# Nanobody substitutions against a HEPN domain-containing protein

Target, a HEPN domain-containing protein from Pseudomonadota (possibly one domain of it): MDQRIQELAIKAREHWEKWLPRKTKELKDAGQFYAALHIVAVYTQAKIDEFIAKGYDKHKAEELALPLYILLEPEIQSPPPILH

Starting nanobody, numbered sequentially along the chain: QVQLVESGGGLVQAGGSLRLSCAASGRTLSIIAYGWFRQAPGKEREFVAAIFTLGGSTYYADSVKGRFTISRDNAKNTVYLQMNSLKPEDTAVYYCAAMRIYFDVDSPSSYDYWGQGTQVTVSS

The predicted pose of the binder on its target:
Amino acid sequence: MDQRIQELAIKAREHWEKWLPRKTKELKDAGQFYAALHIVAVYTQAKIDEFIAKGYDKHKAEELALPLYILLEPEIQSPPPILH
Amino acid sequence: QVQLVESGGGLVQAGGSLRLSCAASGRTLSIIAYGWFRQAPGKEREFVAAIFTLGGSTYYADSVKGRFTISRDNAKNTVYLQMNSLKPEDTAVYYCAAMRIYFDVDSPSSYDYWGQGTQVTVSS
């Protein structure tokens, strides 16, 4: 149980740090970043379990659940390219 | 993208009851919590109640505990606020709100989507 939640929280951290840098900074400045990651991991696992109960295999259940809470749409602003 | 539409406001005498509804549409599966806020003229918007979509945990402002009940009908994508023992101090515009990413449940800045509000007026 805890390991599945931890793995989902890591996926959320990686996606949010890369693709939602403004929201990540906002959450970190408020001291809420890791709490937010934990919550979406719990929500995602609950949805995965629901899809499995409906008859989806694990891979398909993850594919349906991750975009709801974790794989959120990237922010429209990207960092400028780094030139050396 | 989520749209929220409140209904059920109106004029009621003190001691009376009203039930507010908030119909949610759009990408509602992504919502982790719904909240009700209210704003009286000349005052800041204040937290009333919240409900989490997983497990159904509820939270209330002290001023409404025991009188108001937040609930949710998953099948209808609708959130309710049952308001009993209404007082003139409850007079306000009531707003429904929705949260995607957890922050503070009682802070307006934590909510990504808002309805346009419904007026509740409690006469003495």
């Amino acid at each position: 149980m805890d390991q599945r939640i931890q793995e989902l929280a890591i996926k959320a951290r990686e996606h949010w740090e890369k693709w939602l840098p403004r929201k990540t900074k906002e959450l970190k400045d408020a001291g809420q970043f890791y709490a937010a990651l934990h919550i979406v991991a719990v929500y995602t696992q609950a949805k995965i379990d629901e899809f499995i109960a409906k008859g989806y295999d694990k891979h398909k259940a993850e594919e349906l659940a991750l975009p709801l809470y974790i794989l959120l749409e990237p922010e429209i602003q990207s960092p400028p390219p780094i030139l050396h | 993208q989520v749209q929220l539409v409140e209904s059920g406001g109106g004029l009621v005498q003190a001691g009376g009851s009203l039930r507010l509804s908030c119909a949610a549409s759009g990408r509602t599966l992504s919502i982790i919590a719904y909240g009700w806020f209210r704003q009286a003229p000349g005052k800041e918007r204040e937290f009333v109640a919240a409900i989490f979509t997983l497990g159904g945990s509820t939270y209330y402002a002290d001023s409404v505990k025991g009188r108001f009940t937040i609930s949710r009908d998953n099948a209808k994508n609708t959130v309710y606020l049952q308001m009993n023992s209404l007082k003139p101090e409850d007079t306000a515009v009531y707003y429904c709100a929705a949260m995607r990413i957890y922050f503070d449940v009682d802070s307006p800045s934590s909510y990504d989507y808002w309805g346009q509000g419904t007026q509740v007026t409690v006469s003495s």

All structures and effects described here were computed, and none was measured by experiment.

## Design 1: Phe103→Leu

Put simply, Phe103→Leu was predicted to make the binder stick far less tightly. In CDR3, phenylalanine had rested against target Leu27, Ala30 and Gln32. Leucine exchanged Ala30 for Glu26, while binder Tyr102 picked up target Ala36. Losing the broad aromatic face may have mattered in this sequence, but the modest contact changes did not explain so large a drop. The starting nanobody remained the parent sequence.

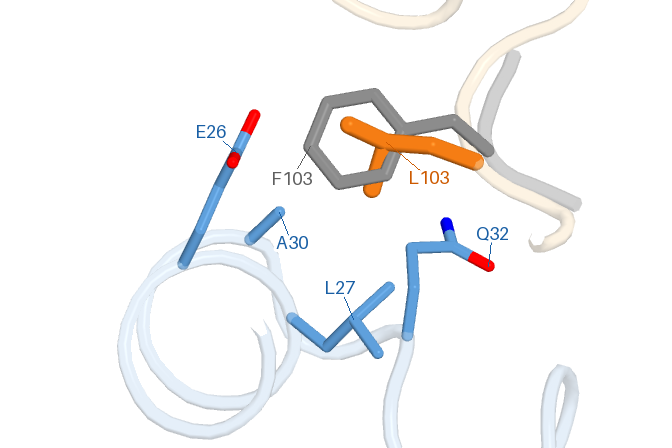
Phe103→Leu, with the old side chain gray, the new one orange, and target Glu26, Leu27, Ala30 and Gln32 blue. These views use one predicted model apiece and draw its polar contacts as dashes; the text follows the consensus of the predictions, so the two can differ.

## Design 2: Tyr102→Val/Phe103→Leu

For Tyr102→Val/Phe103→Leu, the computed call was far worse. Binder Tyr102 had lain against target Ile39, and with both neighboring rings replaced by smaller side chains, the nanobody could not be placed reliably. Phe103→Leu had already done badly alone, so the valine's share was unknown. Neither substitution was kept.

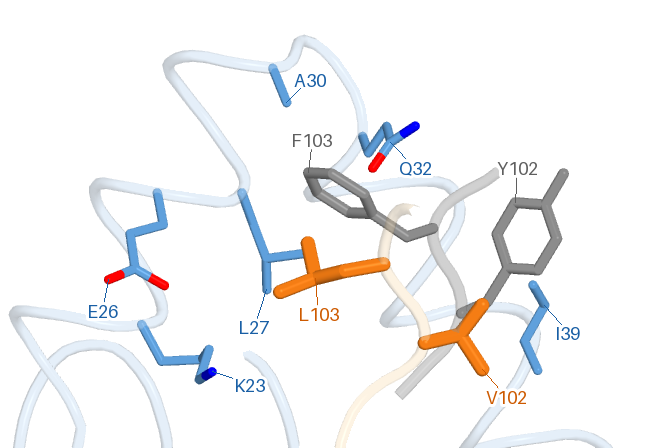
Tyr102→Val/Phe103→Leu with target Lys23, Glu26, Leu27, Ala30, Gln32 and Ile39.

## Design 3: Leu29→Glu/Asp106→Ser

With Leu29→Glu/Asp106→Ser in place, the binder was predicted to outbind the parent sequence, and both were carried forward. Like leucine, Glu29 in CDR1 touched target Leu68 and hydrogen-bonded through its backbone to Tyr69. Position 106 in CDR3 had no lasting target contact before or after. The glutamate's negative charge may have suited nearby target Lys47, but no salt bridge appeared, and neither substitution could be credited alone.

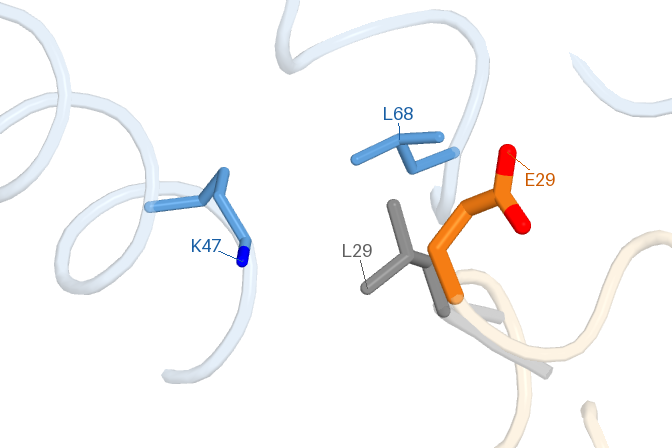
Leu29→Glu with target Lys47 and Leu68.

## Design 4: Glu29→Lys

Glu29→Lys loosened predicted binding and was dropped. Lysine preserved the contact with target Leu68 and the backbone bond to Tyr69, although binder Phe103 lost touch with target Leu27. Reversing the charge near target Lys47 may have been unfavorable, an inference that the local contacts could not confirm.

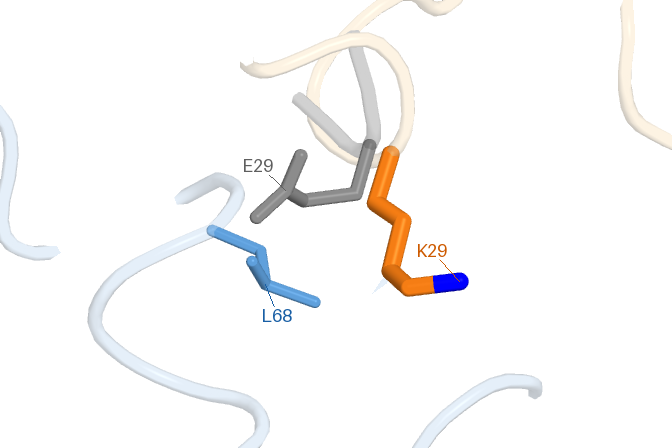
Glu29→Lys beside target Leu68.

## Design 5: Leu54→Ile/Phe103→Leu

The prediction for Leu54→Ile/Phe103→Leu was far worse, and the parent sequence stood. Leu54 in CDR2 had covered target Val42, Tyr43 and Ala46, but this design had no dependable binding orientation. Isoleucine branches closer to the backbone and might have fitted that helix differently, though its effect could not be separated from that of Phe103→Leu.

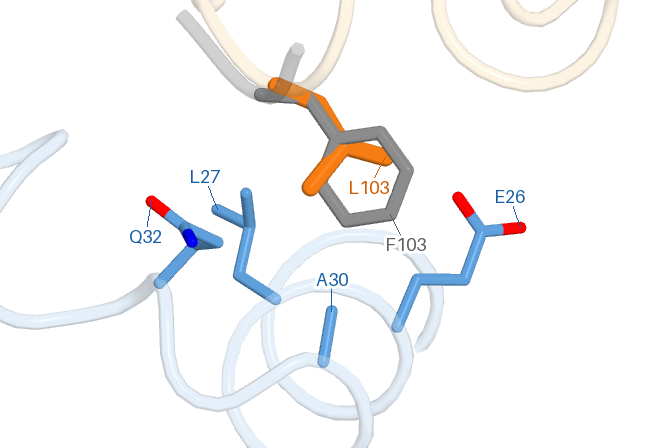
Phe103→Leu with target Glu26, Leu27, Ala30 and Gln32.

## Design 6: Glu29→Trp

Carrying Glu29→Trp, the binder fell far short of the parent sequence in predicted binding, so glutamate stayed. Tryptophan still met target Leu68 and kept the backbone bond to Tyr69, leaving the loss unexplained by contacts. Together with the lysine result, this suggested that charge or size mattered at a position whose hydrogen bond did not use the side chain.

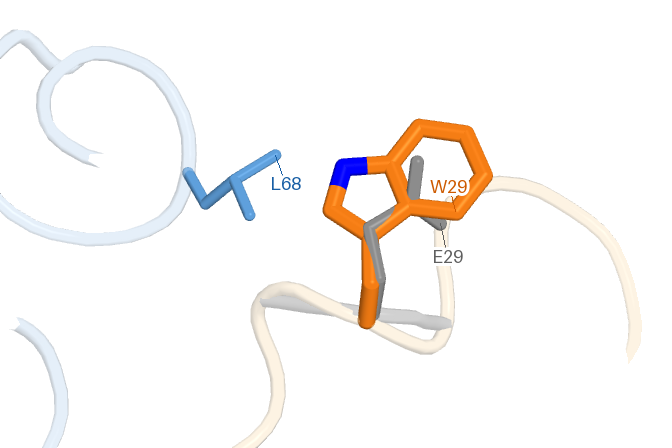
Glu29→Trp beside target Leu68.

## Design 7: Val105→Pro

In short, Val105→Pro left predicted binding about as before and was not adopted. Neither residue at this CDR3 position engaged the target consistently, although binder Tyr102 gained a contact with target Ala36. Proline restricts the backbone, and the loop seemed to accept that restriction without benefiting from it.

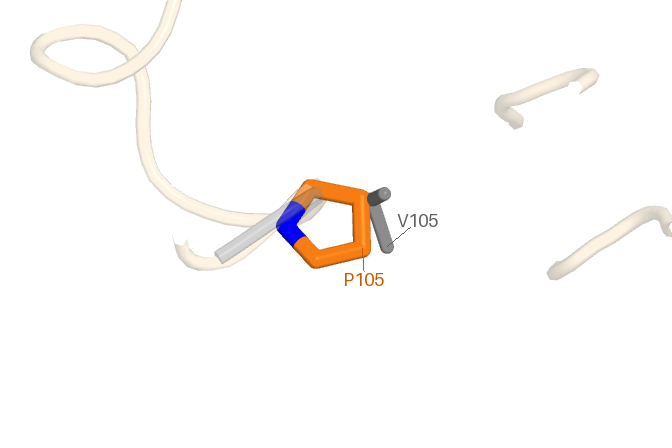
Val105→Pro, with no target residue close enough to draw.

## Design 8: Leu54→Tyr

For Leu54→Tyr, the computed verdict was worse, and leucine was retained. Tyrosine lay against the same target residues, Val42, Tyr43 and Ala46, and kept the backbone hydrogen bond to Tyr43. The contacts thus gave no clear cause, but this largely nonpolar helix face may have suited compact leucine better than a larger ring tipped with a hydroxyl.

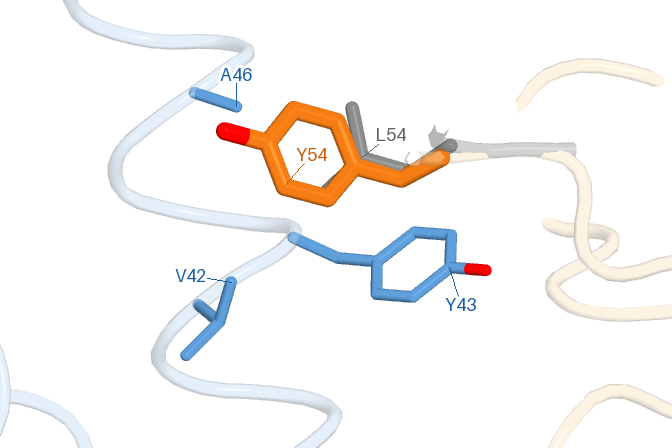
Leu54→Tyr with target Val42, Tyr43 and Ala46.

## Design 9: Asp104→Gly

With Asp104→Gly, the binder was expected to bind more tightly than the parent sequence, which it replaced. Neither residue held a stable target contact, and adjacent binder Phe103 lost its contact with target Gln32. The gain therefore seemed indirect: glycine removes a negative charge and permits more backbone angles, either of which could have helped CDR3 settle against the target.

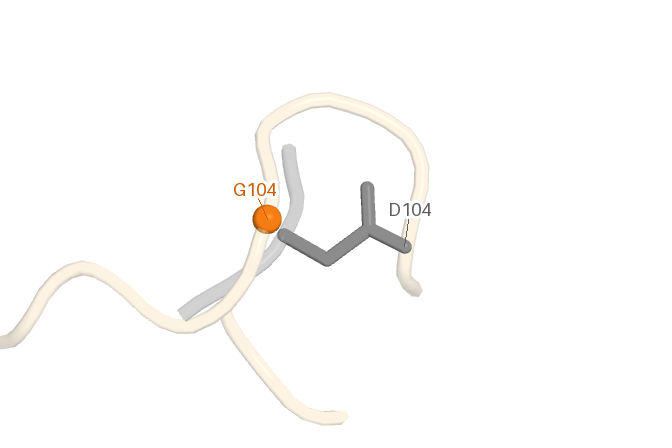
Asp104→Gly, with no target residue near enough to be shown.

## Design 10: Ile32→Arg

Ile32→Arg made the modelled grip much weaker and was discarded. Isoleucine in CDR1 had nestled against target Tyr43 and Tyr69, with a backbone hydrogen bond to Tyr43. Arginine still touched Tyr69 but bonded to the backbone of target Leu68, and the nanobody shifted.

Binder Glu29, Ser30 and Thr53 lost their hydrogen bonds to target Tyr69, Leu68 and Tyr43, respectively. In exchange, binder Arg100 reached target Leu72 and the backbone of Glu73, and binder Phe103 regained target Gln32. A long, charged side chain probably fitted poorly against the tyrosines, at a cost the new contacts did not repay.

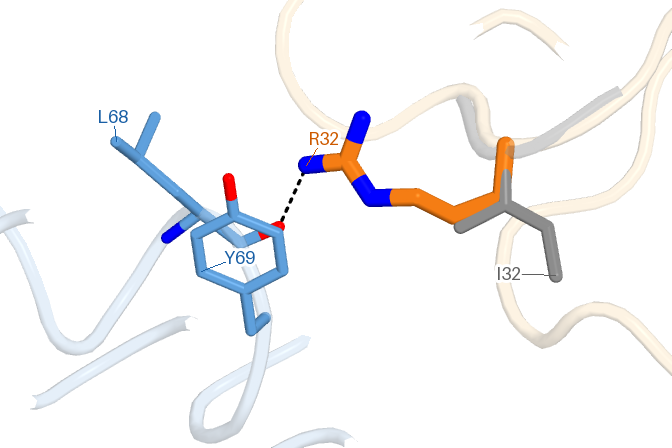
Ile32→Arg with target Leu68 and Tyr69, the old binder laid onto the new pose.

## Design 11: Ile31→Val

The computed call on Ile31→Val was no real difference, and the parent sequence was unchanged. Neither side chain made lasting contact with the target, which probably explained why trimming a carbon here mattered little, even directly beside binder Ile32.

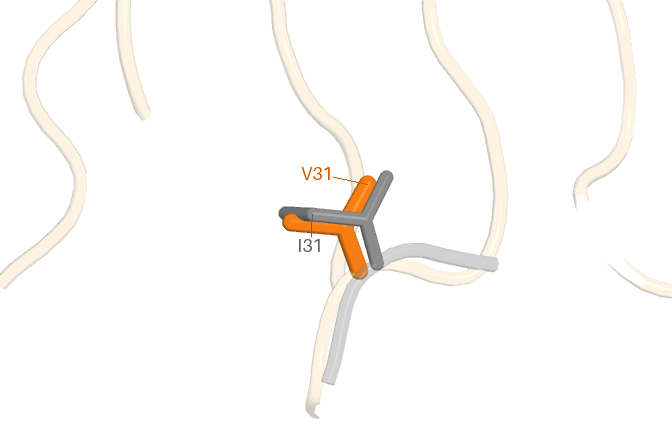
Ile31→Val, with no target residue within drawing range.

## Design 12: Thr53→Phe

With Thr53→Phe in place, the binder was predicted to underperform the parent sequence, so threonine stayed. This CDR2 position kept its backbone hydrogen bond to target Tyr43 and now also packed against that residue, while binder Tyr102 gained target Ala35. The added contacts did not account for the decline, though the bulky ring may have been awkward to accommodate.

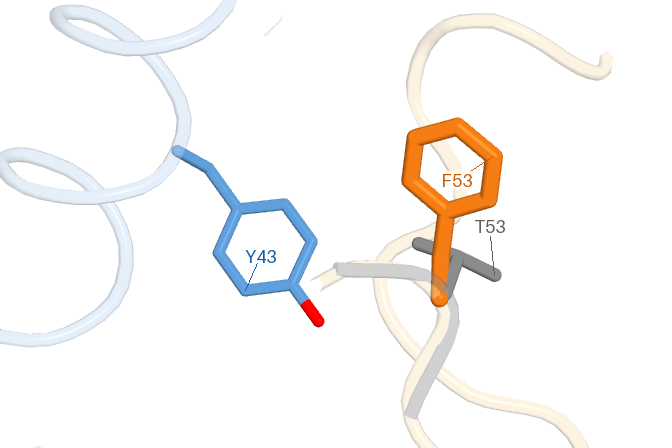
Thr53→Phe beside target Tyr43.

## Design 13: Phe52→Met/Ile101→Asp

Put simply, Phe52→Met/Ile101→Asp sharply weakened predicted binding, and neither was kept. No trustworthy bound arrangement emerged. Binder Phe52 had only grazed target Tyr43, whereas Ile101 in CDR3 had sat among target Trp16, Lys23, Leu27 and Leu72. Burying a carboxylate in that mostly hydrophobic site was a plausible cause, but the substitutions were not tested separately.

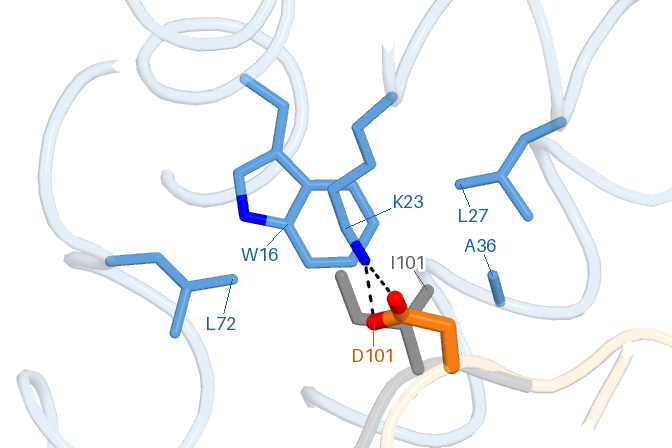
Ile101→Asp with target Trp16, Lys23, Leu27, Ala36 and Leu72.

## Design 14: Phe103→Leu

For Phe103→Leu, the computed call was better, and this design became the parent sequence. Phenylalanine had contacted target Glu26, Leu27 and Ala30, and leucine traded Ala30 for Gln32.

Leucine had made these same contacts in design 1, where it did far worse than its parent, so they could not explain the reversal. The binder had since acquired Glu29, Gly104 and Ser106. The adjacent glycine may have let the loop seat leucine more comfortably, although no design isolated that dependence.

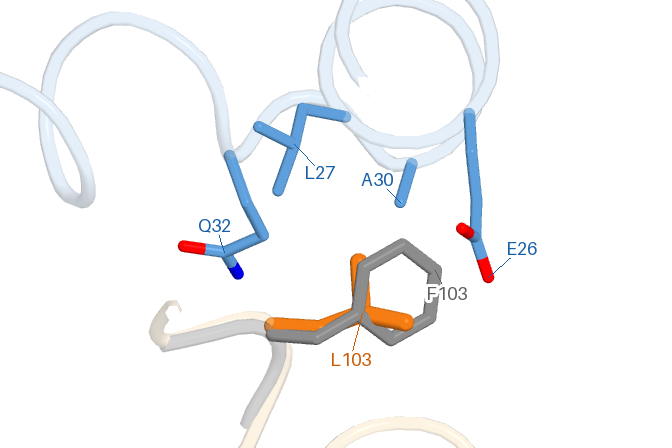
Phe103→Leu beside target Glu26, Leu27, Ala30 and Gln32.

## Design 15: Phe52→Val/Leu54→Asp

Bearing Phe52→Val/Leu54→Asp, the binder was predicted to trail the parent sequence by a wide margin, and the pair was dropped. Its position on the target became uncertain. Aspartate is shorter than leucine and costly to remove from water, so it probably suited target Val42, Tyr43 and Ala46 poorly. Shrinking binder Phe52, which had brushed Tyr43, could also have contributed.

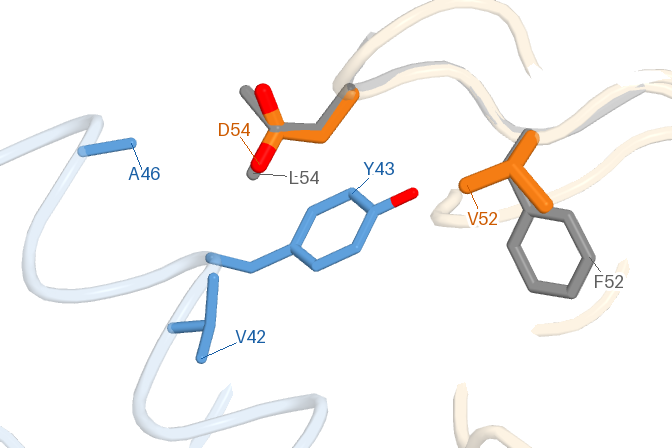
Phe52→Val/Leu54→Asp laid onto the earlier design's pose, with target Val42, Tyr43 and Ala46.

## Design 16: Arg27→Trp/Ser30→Arg

Arg27→Trp/Ser30→Arg left the modelled binder sticking about as tightly as before, and was not carried forward. In CDR1, Trp27 reached target Leu68, whereas Arg27 had lacked a steady partner. Binder Arg30 kept serine's hydrogen bond to the Leu68 backbone, packed against that residue, bonded to the backbone of target Pro67 and formed a salt bridge with Glu73. The cost of ordering and desolvating large side chains may have offset these additions.

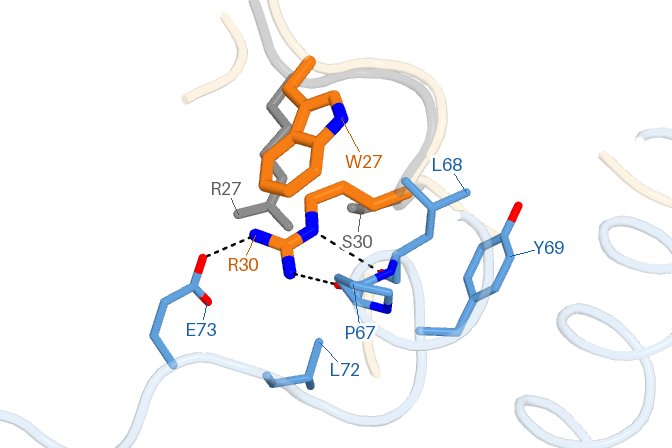
Arg27→Trp/Ser30→Arg with target Pro67, Leu68, Tyr69, Leu72 and Glu73.

## Design 17: Leu103→Phe/Val105→Asp

The predicted verdict on Leu103→Phe/Val105→Asp was worse, and the parent sequence stood. Phenylalanine kept target Glu26 and Leu27 but exchanged Gln32 for Ala30. Binder Asp105 just skimmed Gln32, whereas valine had made no steady contact. Undoing the gain of design 14 could have explained the decline, leaving the aspartate's effect uncertain.

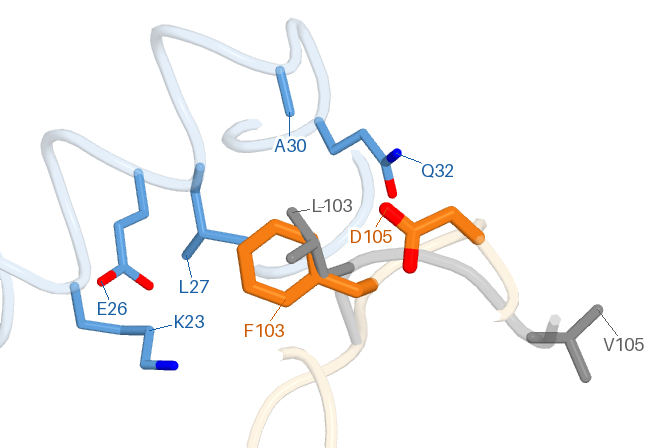
Leu103→Phe/Val105→Asp with target Lys23, Glu26, Leu27, Ala30 and Gln32.

## Final sequence: Leu29→Glu/Phe103→Leu/Asp104→Gly/Asp106→Ser

Design 14 was the best overall, with a confidently modelled interface and far better predicted binding than the starting nanobody.

Its sequence was: QVQLVESGGGLVQAGGSLRLSCAASGRTESIIAYGWFRQAPGKEREFVAAIFTLGGSTYYADSVKGRFTISRDNAKNTVYLQMNSLKPEDTAVYYCAAMRIYLGVSSPSSYDYWGQGTQVTVSS

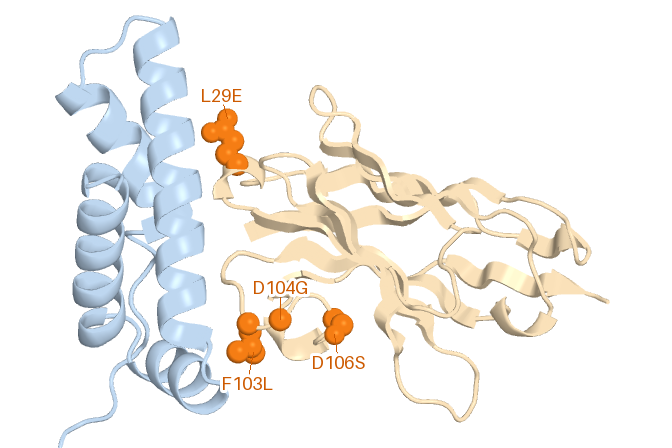
The whole final complex, with the target pale blue, the binder pale orange and the side chains that differ from the start as orange spheres.

## What the predictions favored

The predictions favored aliphatic binder side chains on the target's hydrophobic patches: Ile32 against Tyr43 and Tyr69, Leu54 against Val42, Tyr43 and Ala46, and Ile101 among Trp16, Lys23, Leu27 and Leu72. The ring of binder Tyr102 covered target Ile39. Binder Leu103 met target Glu26, Leu27 and Gln32, but beat phenylalanine only in the sequence that carried Glu29, Gly104 and Ser106.

Polar contacts completed the interface. The binder's backbone bonded to target Tyr69 at position 29 and to Tyr43 at positions 32 and 53. Binder Ser30 bonded to the backbone of target Leu68, and binder Arg100 formed a salt bridge with target Glu73. Glutamate was preferred to lysine or tryptophan at 29, and glycine to aspartate at 104.

The predictions argued against arginine at 32 and aromatic rings at 53 or 54, and, on the weaker evidence of paired substitutions, against aspartate at 54 or 101. Extra contacts alone brought no predicted gain, and the favored binder kept its central side chains uncharged and moderate in size.